A mostly helical patch on a DUF4406 domain-containing protein from Treponema poses a mixed chemical problem. Its nonpolar side chains lie among charged ones, so a binder must cover greasy surface without leaving nearby charges cut off from both water and a partner. The binder here is a nanobody, with three variable loops (CDR1 to CDR3) on a supporting framework.

Target sequence: MKQLYLCGAVTKNPNYKQDFENARKRLIEADYGVISPVIFCKEDWDWNKCMRKGLEIIARNENLSIALIESEHESKGRDLELSIAKALGLEIKTVDEWVEETK

Starting nanobody: QLQLVESGGGLVQPGGSLRLSCEASGSLSSDALLAWYRQAPGKQRELVAWIFSSGVAAYADSVKGRFTISRDNAKNTVYLQMNSLRPEDTAIYYCAAIQFKEGDYDIHWGKGTPVTVSS

Computed backbone of the complex, before any changes:
């Protein structure tokens, strides 16, 4: 089972929890494993702690791939995650692209 | 006010080794990520390796198994041990500190130290 890390805009996106959950459900239905910041971040964590945890997960899992949630919202956190995933040579595709591969 | 000063660069033969050092002075947060980037002539600056304060480290595919990043938190110093050097490792190597602030981050750069691998 391929493991996908959900990467998307959180800052200034009031719908981010819905966006991440919708993407997660679509990917799980397509038979992927999904790691989502909305799930692993504890309620009492601030953004900085969530960000650092996400980066550690990406750094430790060389077989992890990235599922990008497309958004019009700017997000420095998303952009940093993508830059590091790219440097690590991880496969990066949009949620739609990952789902399309299974059809 | 954060300053990063690299040292240890130079000219080395293929197959040789170098050890880069970067000392941070000024305000470095205890949770900052420390990293090495490099920029070869005509190319974009690329991440080489980085290390969390926890000791978790990650490496670009091109250097895995040859380079080792480490940090000494007491000295605010990060190291890059470079072994089995190849001509394609020739670049200016930059130390970087990634510091997180209120839902954002800043990257602080050193001035760079040149490394030339030439036969």
């Amino acid at each position: 089972m391929k493991q996908l890390y959900l990467c998307g805009a959180v800052t200034k996106n009031p719908n981010y929890k819905q966006d991440f959950e919708n993407a997660r459900k679509r990917l799980i239905e397509a038979d992927y494993g999904v790691i989502s910041p909305v799930i692993f971040c504890k309620e009492d964590w601030d953004w900085n702690k969530c960000m650092r945890k996400g980066l550690e997960i990406i750094a430790r899992n060389e077989n992890l791939s990235i599922a990008l949630i497309e958004s019009e919202h700017e997000s420095k956190g998303r952009d940093l995650e993508l830059s590091i995933a790219k440097a690590l040579g991880l496969e990066i595709k949009t949620v739609d692209e990952w789902v399309e591969e299974t059809k | 006010q954060l300053q990063l000063v690299e040292s240890g660069g130079g000219l080395v033969q293929p197959g040789g080794s170098l050890r880069l050092s970067c000392e941070a002075s000024g305000s470095l947060s205890s949770d900052a990520l420390l990293a090495w980037y490099r920029q070869a002539p005509g190319k974009q600056r690329e991440l080489v390796a980085w290390i969390f304060s926890s000791g978790v480290a990650a490496y670009a595919d091109s250097v895995k198994g040859r380079f080792t990043i480490s940090r000494d938190n007491a000295k605010n110093t990060v190291y890059l041990q470079m072994n089995s050097l190849r001509p394609e490792d020739t670049a200016i190597y930059y130390c970087a500190a990634i510091q997180f602030k209120e839902g954002d981050y800043d990257i602080h750069w050193g001035k760079g130290t040149p490394v030339t691998v030439s036969s």

All structures and outcomes are computed rather than measured, with each change judged from the predicted interface. Each round makes substitutions in the parent, the best nanobody so far. Residues belong to the binder unless marked as the target's, and numbering is sequential along each chain, not by an antibody scheme.

## Round 1: Position 105

Q: How should tyrosine 105 to phenylalanine rank against the parent in predicted binding?

A: About level, so the parent stays. Either CDR3 ring rests against target Lys76 and Leu80. The variant adds a backbone hydrogen bond to that lysine, and binder Ala60 meets target Ala87, without clear benefit. The tyrosine hydroxyl seems dispensable in this setting.

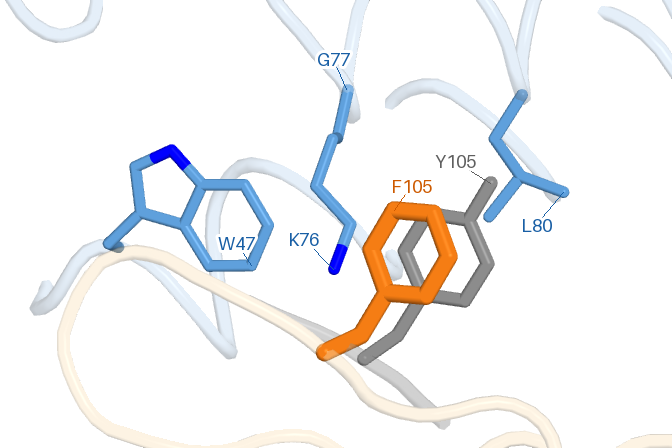
Tyrosine 105 to phenylalanine, with the old side chain gray, the new one orange, and target Trp47, Lys76, Gly77 and Leu80 blue. These views use one predicted model apiece and draw its polar contacts as dashes; some don't hold up in repeat predictions, and the text doesn't count them.

## Round 2: Positions 58 and 103

Q: Would alanine 58 to tryptophan with glycine 103 to valine likely compromise the binder's hold?

A: Yes, the predicted hold weakens, and the parent stays. Ala58 in CDR2 sits against target Ala59, while Gly103 in CDR3 grazes target Thr11, Trp47 and Asn48. The variant cannot be placed reliably. Added bulk may crowd either site.

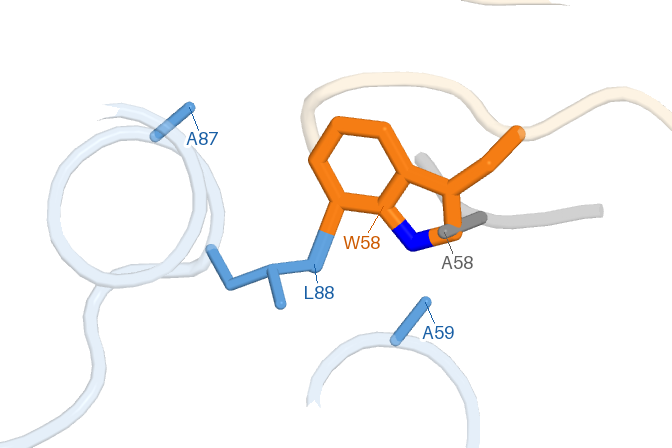
Alanine 58 to tryptophan, with target Ala59, Ala87 and Leu88.

## Round 3: Positions 52 and 100

Q: Is phenylalanine 52 to arginine with phenylalanine 100 to leucine predicted to be better, worse or a tie?

A: Worse, and neither is kept. Phe52 in CDR2 covers target Leu55 and Glu56, while Phe100 in CDR3 nestles among target Trp47, Asn48, Met51, Arg52, Leu55 and Leu80. No dependable pose emerges for the variant. Losing either ring plausibly costs nonpolar packing.

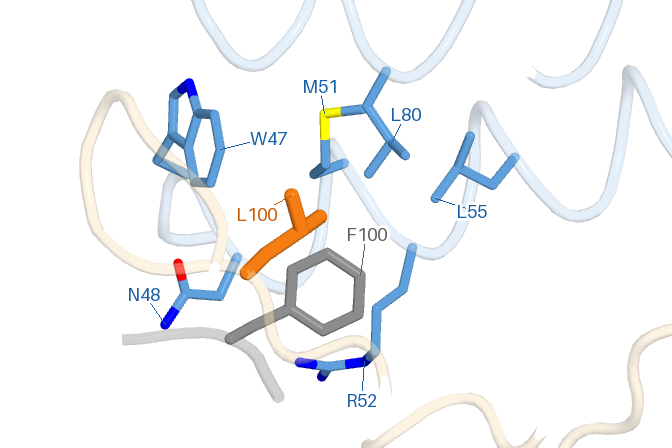
Phenylalanine 100 to leucine, laid onto the earlier design's pose, with target Trp47, Asn48, Met51, Arg52, Leu55 and Leu80.

## Round 4: Positions 56 and 105

Q: Where should valine 56 to isoleucine with tyrosine 105 to asparagine rank in predicted binding?

A: Below the parent, which stays. Val56 in CDR2 leans on target Arg60, and Tyr105 on target Lys76 and Leu80. The variant's placement is uncertain. Small, polar asparagine may be a poor replacement for a ring, although the larger isoleucine could also contribute.

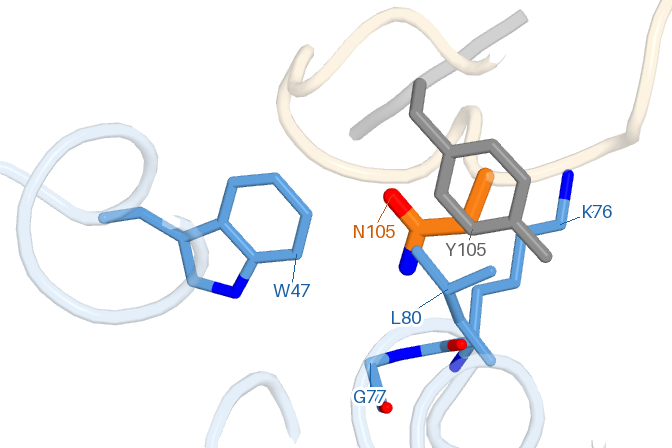
Tyrosine 105 to asparagine, with target Trp47, Lys76, Gly77 and Leu80.

## Round 5: Positions 56 and 102

Q: Would valine 56 to tryptophan with glutamate 102 to lysine likely loosen the binder's grip?

A: Yes, a looser grip is predicted, and both are dropped. In the parent, Val56 meets target Arg60, and Glu102 in CDR3 brushes target Asn48. Without a trustworthy pose for the variant, crowding by tryptophan and an unfavorable charge reversal both remain possible.

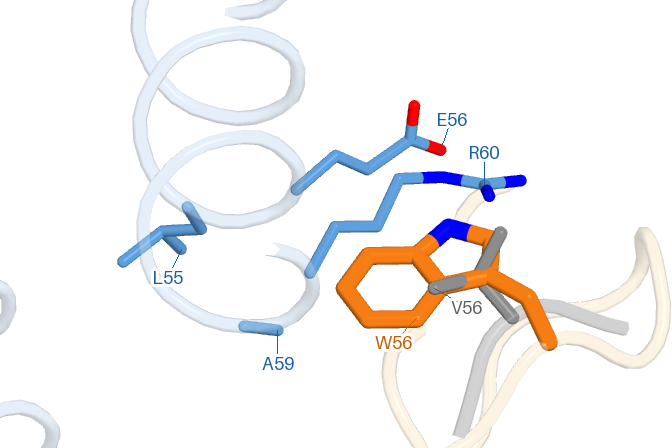
Valine 56 to tryptophan, laid onto the earlier design's pose, with target Leu55, Glu56, Ala59 and Arg60.

## Round 6: Positions 52 and 103

Q: Which prediction fits phenylalanine 52 to leucine with glycine 103 to serine: better, worse or tie?

A: Far better, and this becomes the parent. Leu52 retains the packing against target Leu55 and Glu56. Ser103 skims target Thr11 and Trp47 but leaves target Asn48, which gains a hydrogen bond from Asp31 in CDR1. Leucine may fit more easily, or serine may steady CDR3, but their effects cannot be separated.

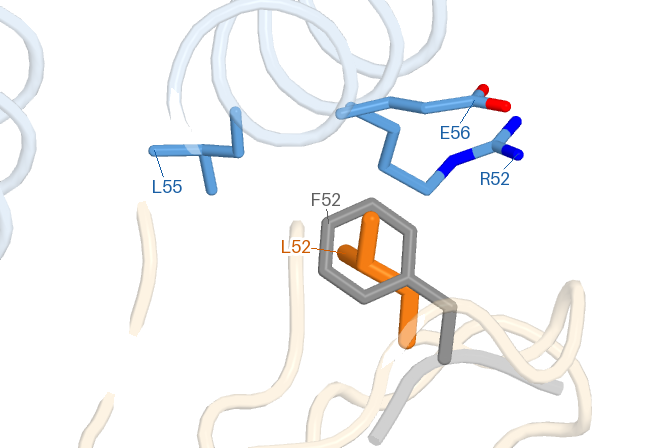
Phenylalanine 52 to leucine, with target Arg52, Leu55 and Glu56.

## Round 7: Positions 102 and 103

Q: How should glutamate 102 to aspartate with serine 103 to glycine rank in predicted binding?

A: Far below the parent, which stays. Asp102 loses a faint contact with target Trp47, and Gly103 again grazes target Asn48. Asp31 loses its hydrogen bond to that asparagine, and Tyr105 its backbone hydrogen bond to target Lys76. A more flexible loop or a shorter acid may unsettle these neighbors.

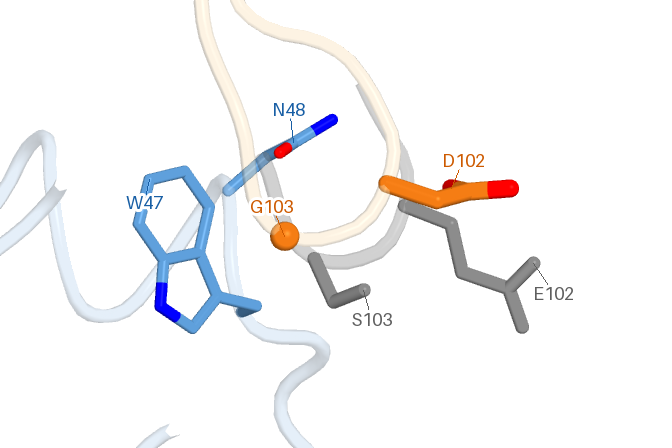
Serine 103 to glycine and glutamate 102 to aspartate, with target Trp47 and Asn48.

## Round 8: Positions 102 and 106

Q: Would glutamate 102 to tyrosine with aspartate 106 to glutamate likely compromise the hold?

A: Yes, the predicted hold is far weaker, so neither is kept. Tyr102 still brushes target Asn48 but not target Trp47, and Glu106 gives up a light contact with target Lys76. Tyr105 loses its backbone hydrogen bond to that lysine, suggesting that peripheral CDR3 residues help position the loop.

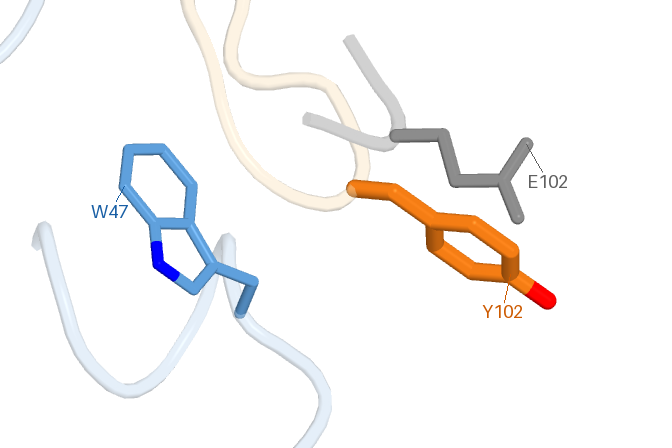
Glutamate 102 to tyrosine, with target Trp47.

## Round 9: Position 57

Q: Is alanine 57 to serine expected to be better, worse or a tie?

A: Roughly a tie, so alanine stays. Neither side chain at this CDR2 position makes lasting contact with the target, which probably explains why an added hydroxyl matters little. Binder Ala60 gains contact with target Ala87, to no evident advantage.

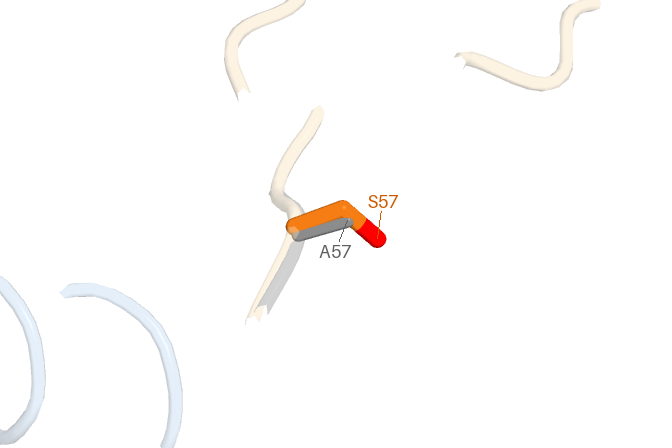
Alanine 57 to serine, with no target residue close enough to draw.

## Round 10: Positions 56 and 101

Q: Where should valine 56 to arginine with lysine 101 to threonine rank in predicted binding?

A: Far below the parent, which stays. Arg56 keeps valine's contacts, reaches target Ala59 and forms a salt bridge with target Glu56, to which Ser54 gains a hydrogen bond. However, it also brings positive charge close to target Arg60, and repulsion may outweigh the gains. Thr101 grazes target Trp47 and Asn48 as lysine does, but could alter the shape of CDR3.

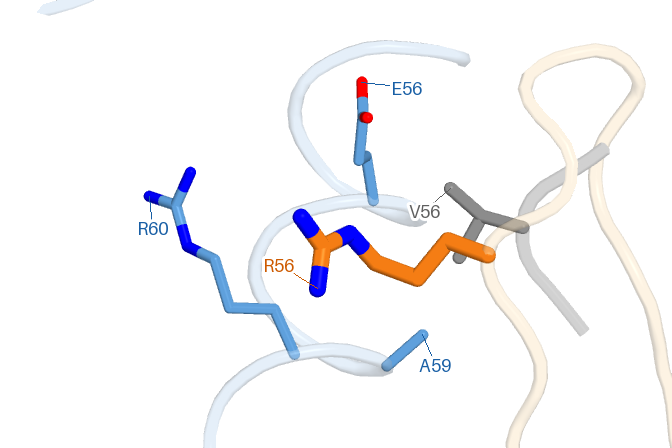
Valine 56 to arginine, with target Glu56, Ala59 and Arg60.

## Round 11: Positions 33 and 101

Q: Would leucine 33 to isoleucine with lysine 101 to valine likely weaken the hold?

A: Yes, a large loss is predicted, and both are dropped. Position 33 in CDR1 skims target Leu55 either way, while Val101 loses a faint contact with target Trp47. The hydrogen bonds from Asp31 to target Asn48 and from the Tyr105 backbone to target Lys76 disappear. Both new side chains branch near the backbone, which may distort their loops.

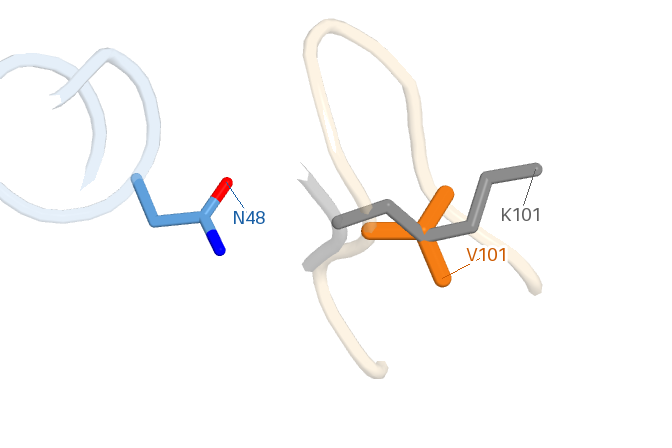
Lysine 101 to valine, with target Asn48.

## Round 12: Positions 59 and 98

Q: Better, worse or tie: what is predicted for tyrosine 59 to valine with isoleucine 98 to phenylalanine?

A: Better, and both carry forward. Position 59 in CDR2 still brushes target Leu88, and position 98 in CDR3 still lies against target Leu80. Trp50 and Ala60 gain contact with target Ala87, while Trp50 leaves target Leu55 and, along with Ala58, target Ala59. The new ring may cover target Leu80 more fully, but either substitution could drive the gain.

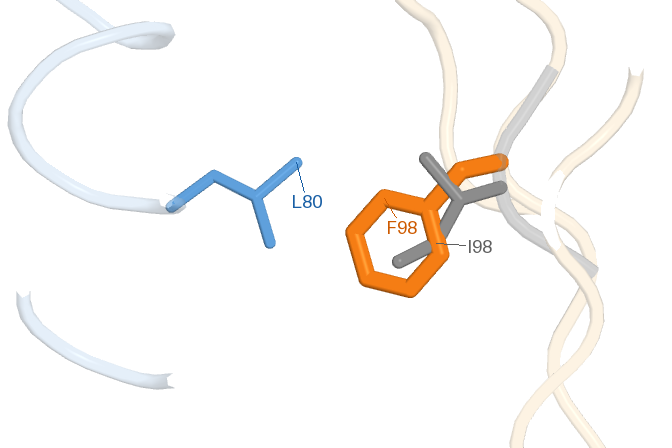
Isoleucine 98 to phenylalanine, with target Leu80.

## Round 13: Positions 98 and 105

Q: How should phenylalanine 98 to methionine with tyrosine 105 to tryptophan rank in predicted binding?

A: Far below the parent, which stays. Met98 still meets target Leu80. Trp105 adds contact with target Trp47, but its own backbone no longer bonds to target Lys76. Ser103 gains a backbone hydrogen bond to target Thr11, while Leu52 leaves target Leu55. The larger ring or the flexible methionine may disturb the binder's seating.

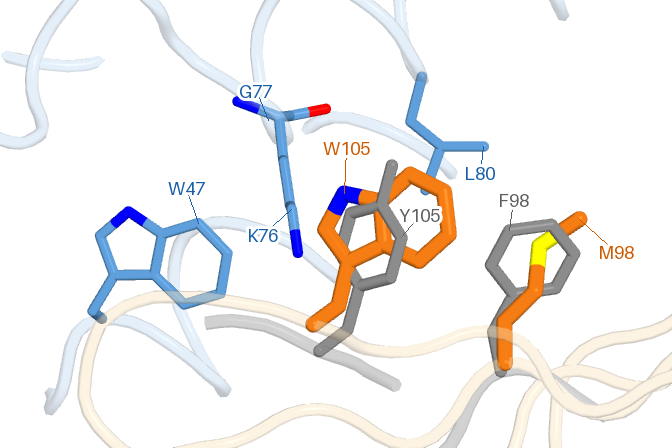
Tyrosine 105 to tryptophan and phenylalanine 98 to methionine, with target Trp47, Lys76, Gly77 and Leu80.

## Round 14: Positions 52 and 54

Q: Would leucine 52 to valine with serine 54 to lysine likely compromise the grip?

A: Yes, the predicted grip is far weaker, so neither is kept. Val52 meets target Arg52 in place of target Leu55 and Glu56, and Lys54 loses serine's light touch on that glutamate. Val56 also parts from target Arg60, and Phe100 from target Leu55. Valine may be too short here, though lysine could also disturb CDR2.

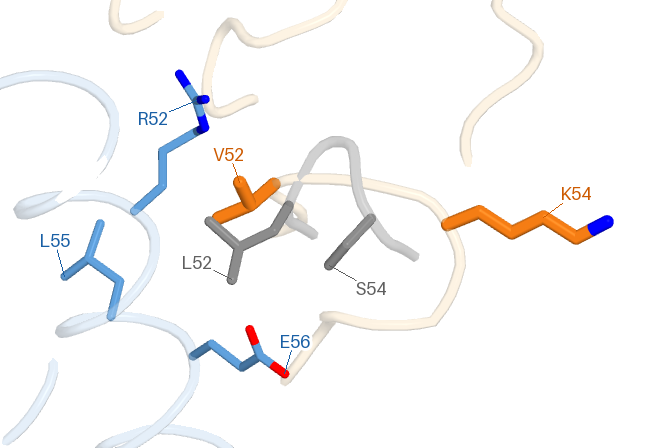
Leucine 52 to valine and serine 54 to lysine, with target Arg52, Leu55 and Glu56.

## Round 15: Position 50

Q: Is tryptophan 50 to leucine predicted to be better, worse or a tie?

A: Better, and it becomes the parent. Trp50 in CDR2 spans target Ile84, Ala87 and Leu88, whereas leucine keeps only the isoleucine. Ala58 now reaches target Ala59 and Leu88, and framework Asp61 meets target Gly89. Less bulk seemingly lets these neighbors settle closer, even though Phe100 leaves target Leu80 and Tyr105 loses its hydrogen bond to the backbone of target Lys76.

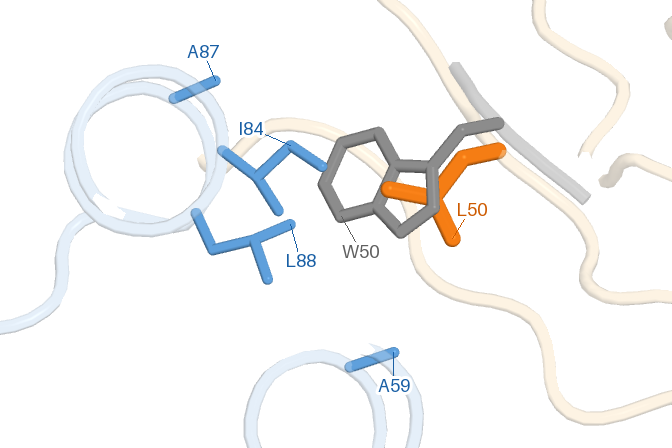
Tryptophan 50 to leucine, with target Ala59, Ile84, Ala87 and Leu88.

## Round 16: Position 104

Q: Where should aspartate 104 to leucine rank in predicted binding?

A: Far below the parent, which stays. Asp104 in CDR3 forms a salt bridge with target Lys76, whereas leucine merely grazes that lysine and target Trp47. Backbone hydrogen bonds from Phe100 to target Asn48 and from Tyr105 to target Lys76 vanish, although Tyr105 regains its bond to the lysine's backbone. The charge pair probably anchors the loop.

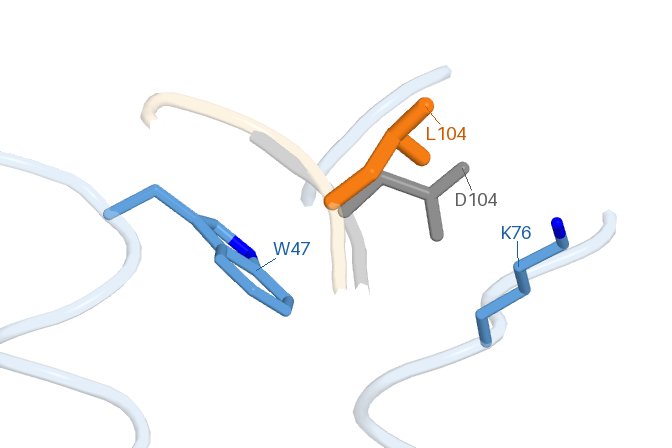
Aspartate 104 to leucine, with target Trp47 and Lys76.

## Round 17: Positions 59 and 103

Q: Would valine 59 to tyrosine with serine 103 to glycine likely loosen the hold?

A: Yes, a far looser hold is predicted, and both are dropped. Position 59 brushes target Leu88 either way. Phe100 regains target Leu80, but framework Leu47 leaves target Ile84, and Asp61 loses its backbone bond to target Ala87. As in round 7, Gly103 grazes target Asn48 while Asp31 loses its hydrogen bond there, which suggests a role for serine without isolating it.

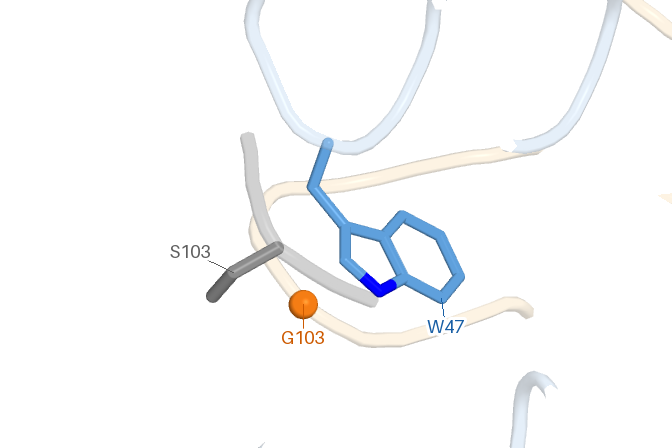
Serine 103 to glycine, with target Trp47.

## Round 18: Positions 50 and 52

Q: Which prediction fits leucine 50 to tryptophan with leucine 52 to phenylalanine: better, worse or tie?

A: Worse, so both leucines stay. Trp50 adds target Ala87 and Leu88, Phe52 adds target Ala59, and Ser54 bonds to target Glu56, among other gains. Yet Val56 loses that glutamate, and Ala58 loses target Ala59 and Leu88. The rings may hold smaller neighbors away, though round 15 suggests that tryptophan alone could explain the decline.

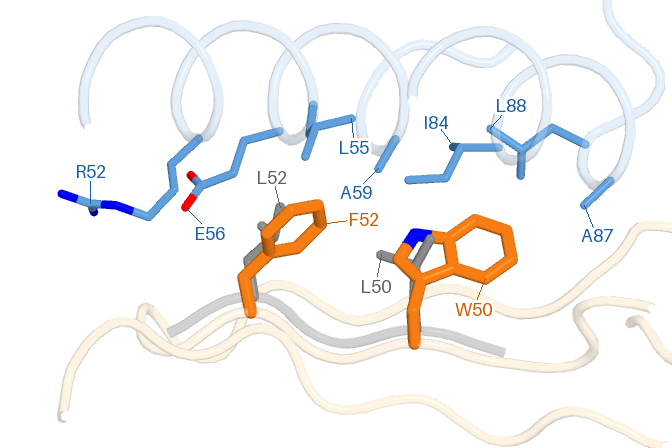
Leucine 52 to phenylalanine and leucine 50 to tryptophan, with target Arg52, Leu55, Glu56, Ala59, Ile84, Ala87 and Leu88.

## What the predictions favor

The best design comes from round 15. It carries tryptophan 50 to leucine, phenylalanine 52 to leucine, tyrosine 59 to valine, isoleucine 98 to phenylalanine and glycine 103 to serine. It is predicted to bind far better than the start, with a confidently modelled interface.

Final nanobody: QLQLVESGGGLVQPGGSLRLSCEASGSLSSDALLAWYRQAPGKQRELVALILSSGVAAVADSVKGRFTISRDNAKNTVYLQMNSLRPEDTAIYYCAAFQFKESDYDIHWGKGTPVTVSS

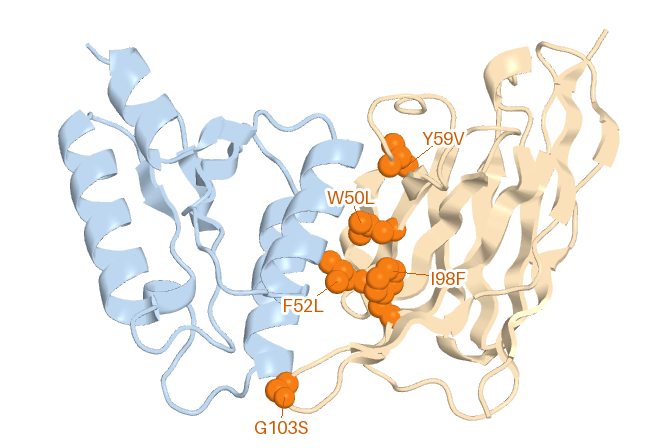
The whole final complex, with the target pale blue, the binder pale orange, and side chains that differ from the start as orange spheres.

In CDR3, the predictions favor aromatic packing: Phe100 against target Asn48, Met51, Arg52 and Leu55, Phe98 against target Leu80, and tyrosine or phenylalanine at 105 against target Lys76 and Leu80. Acids meet the positive charges, with Asp104 pairing with target Lys76 and the untested Asp31 with target Arg52.

In CDR2, they favor modest nonpolar side chains: Leu50 on target Ile84, Leu52 on target Leu55 and Glu56, and Val56 and Ala58 around target Ala59. Framework Leu47 and Asp61 extend the interface to target Ala87.

The predictions argue against trading the acid at 104 for a nonpolar residue, and against tryptophan at 50. Less certainly, because the substitutions come in pairs, they disfavor bulk at 56 and 58, arginine at 52 or 56, and changes to Lys101, Glu102 and Ser103, which hardly touch the target but may keep CDR3 in shape.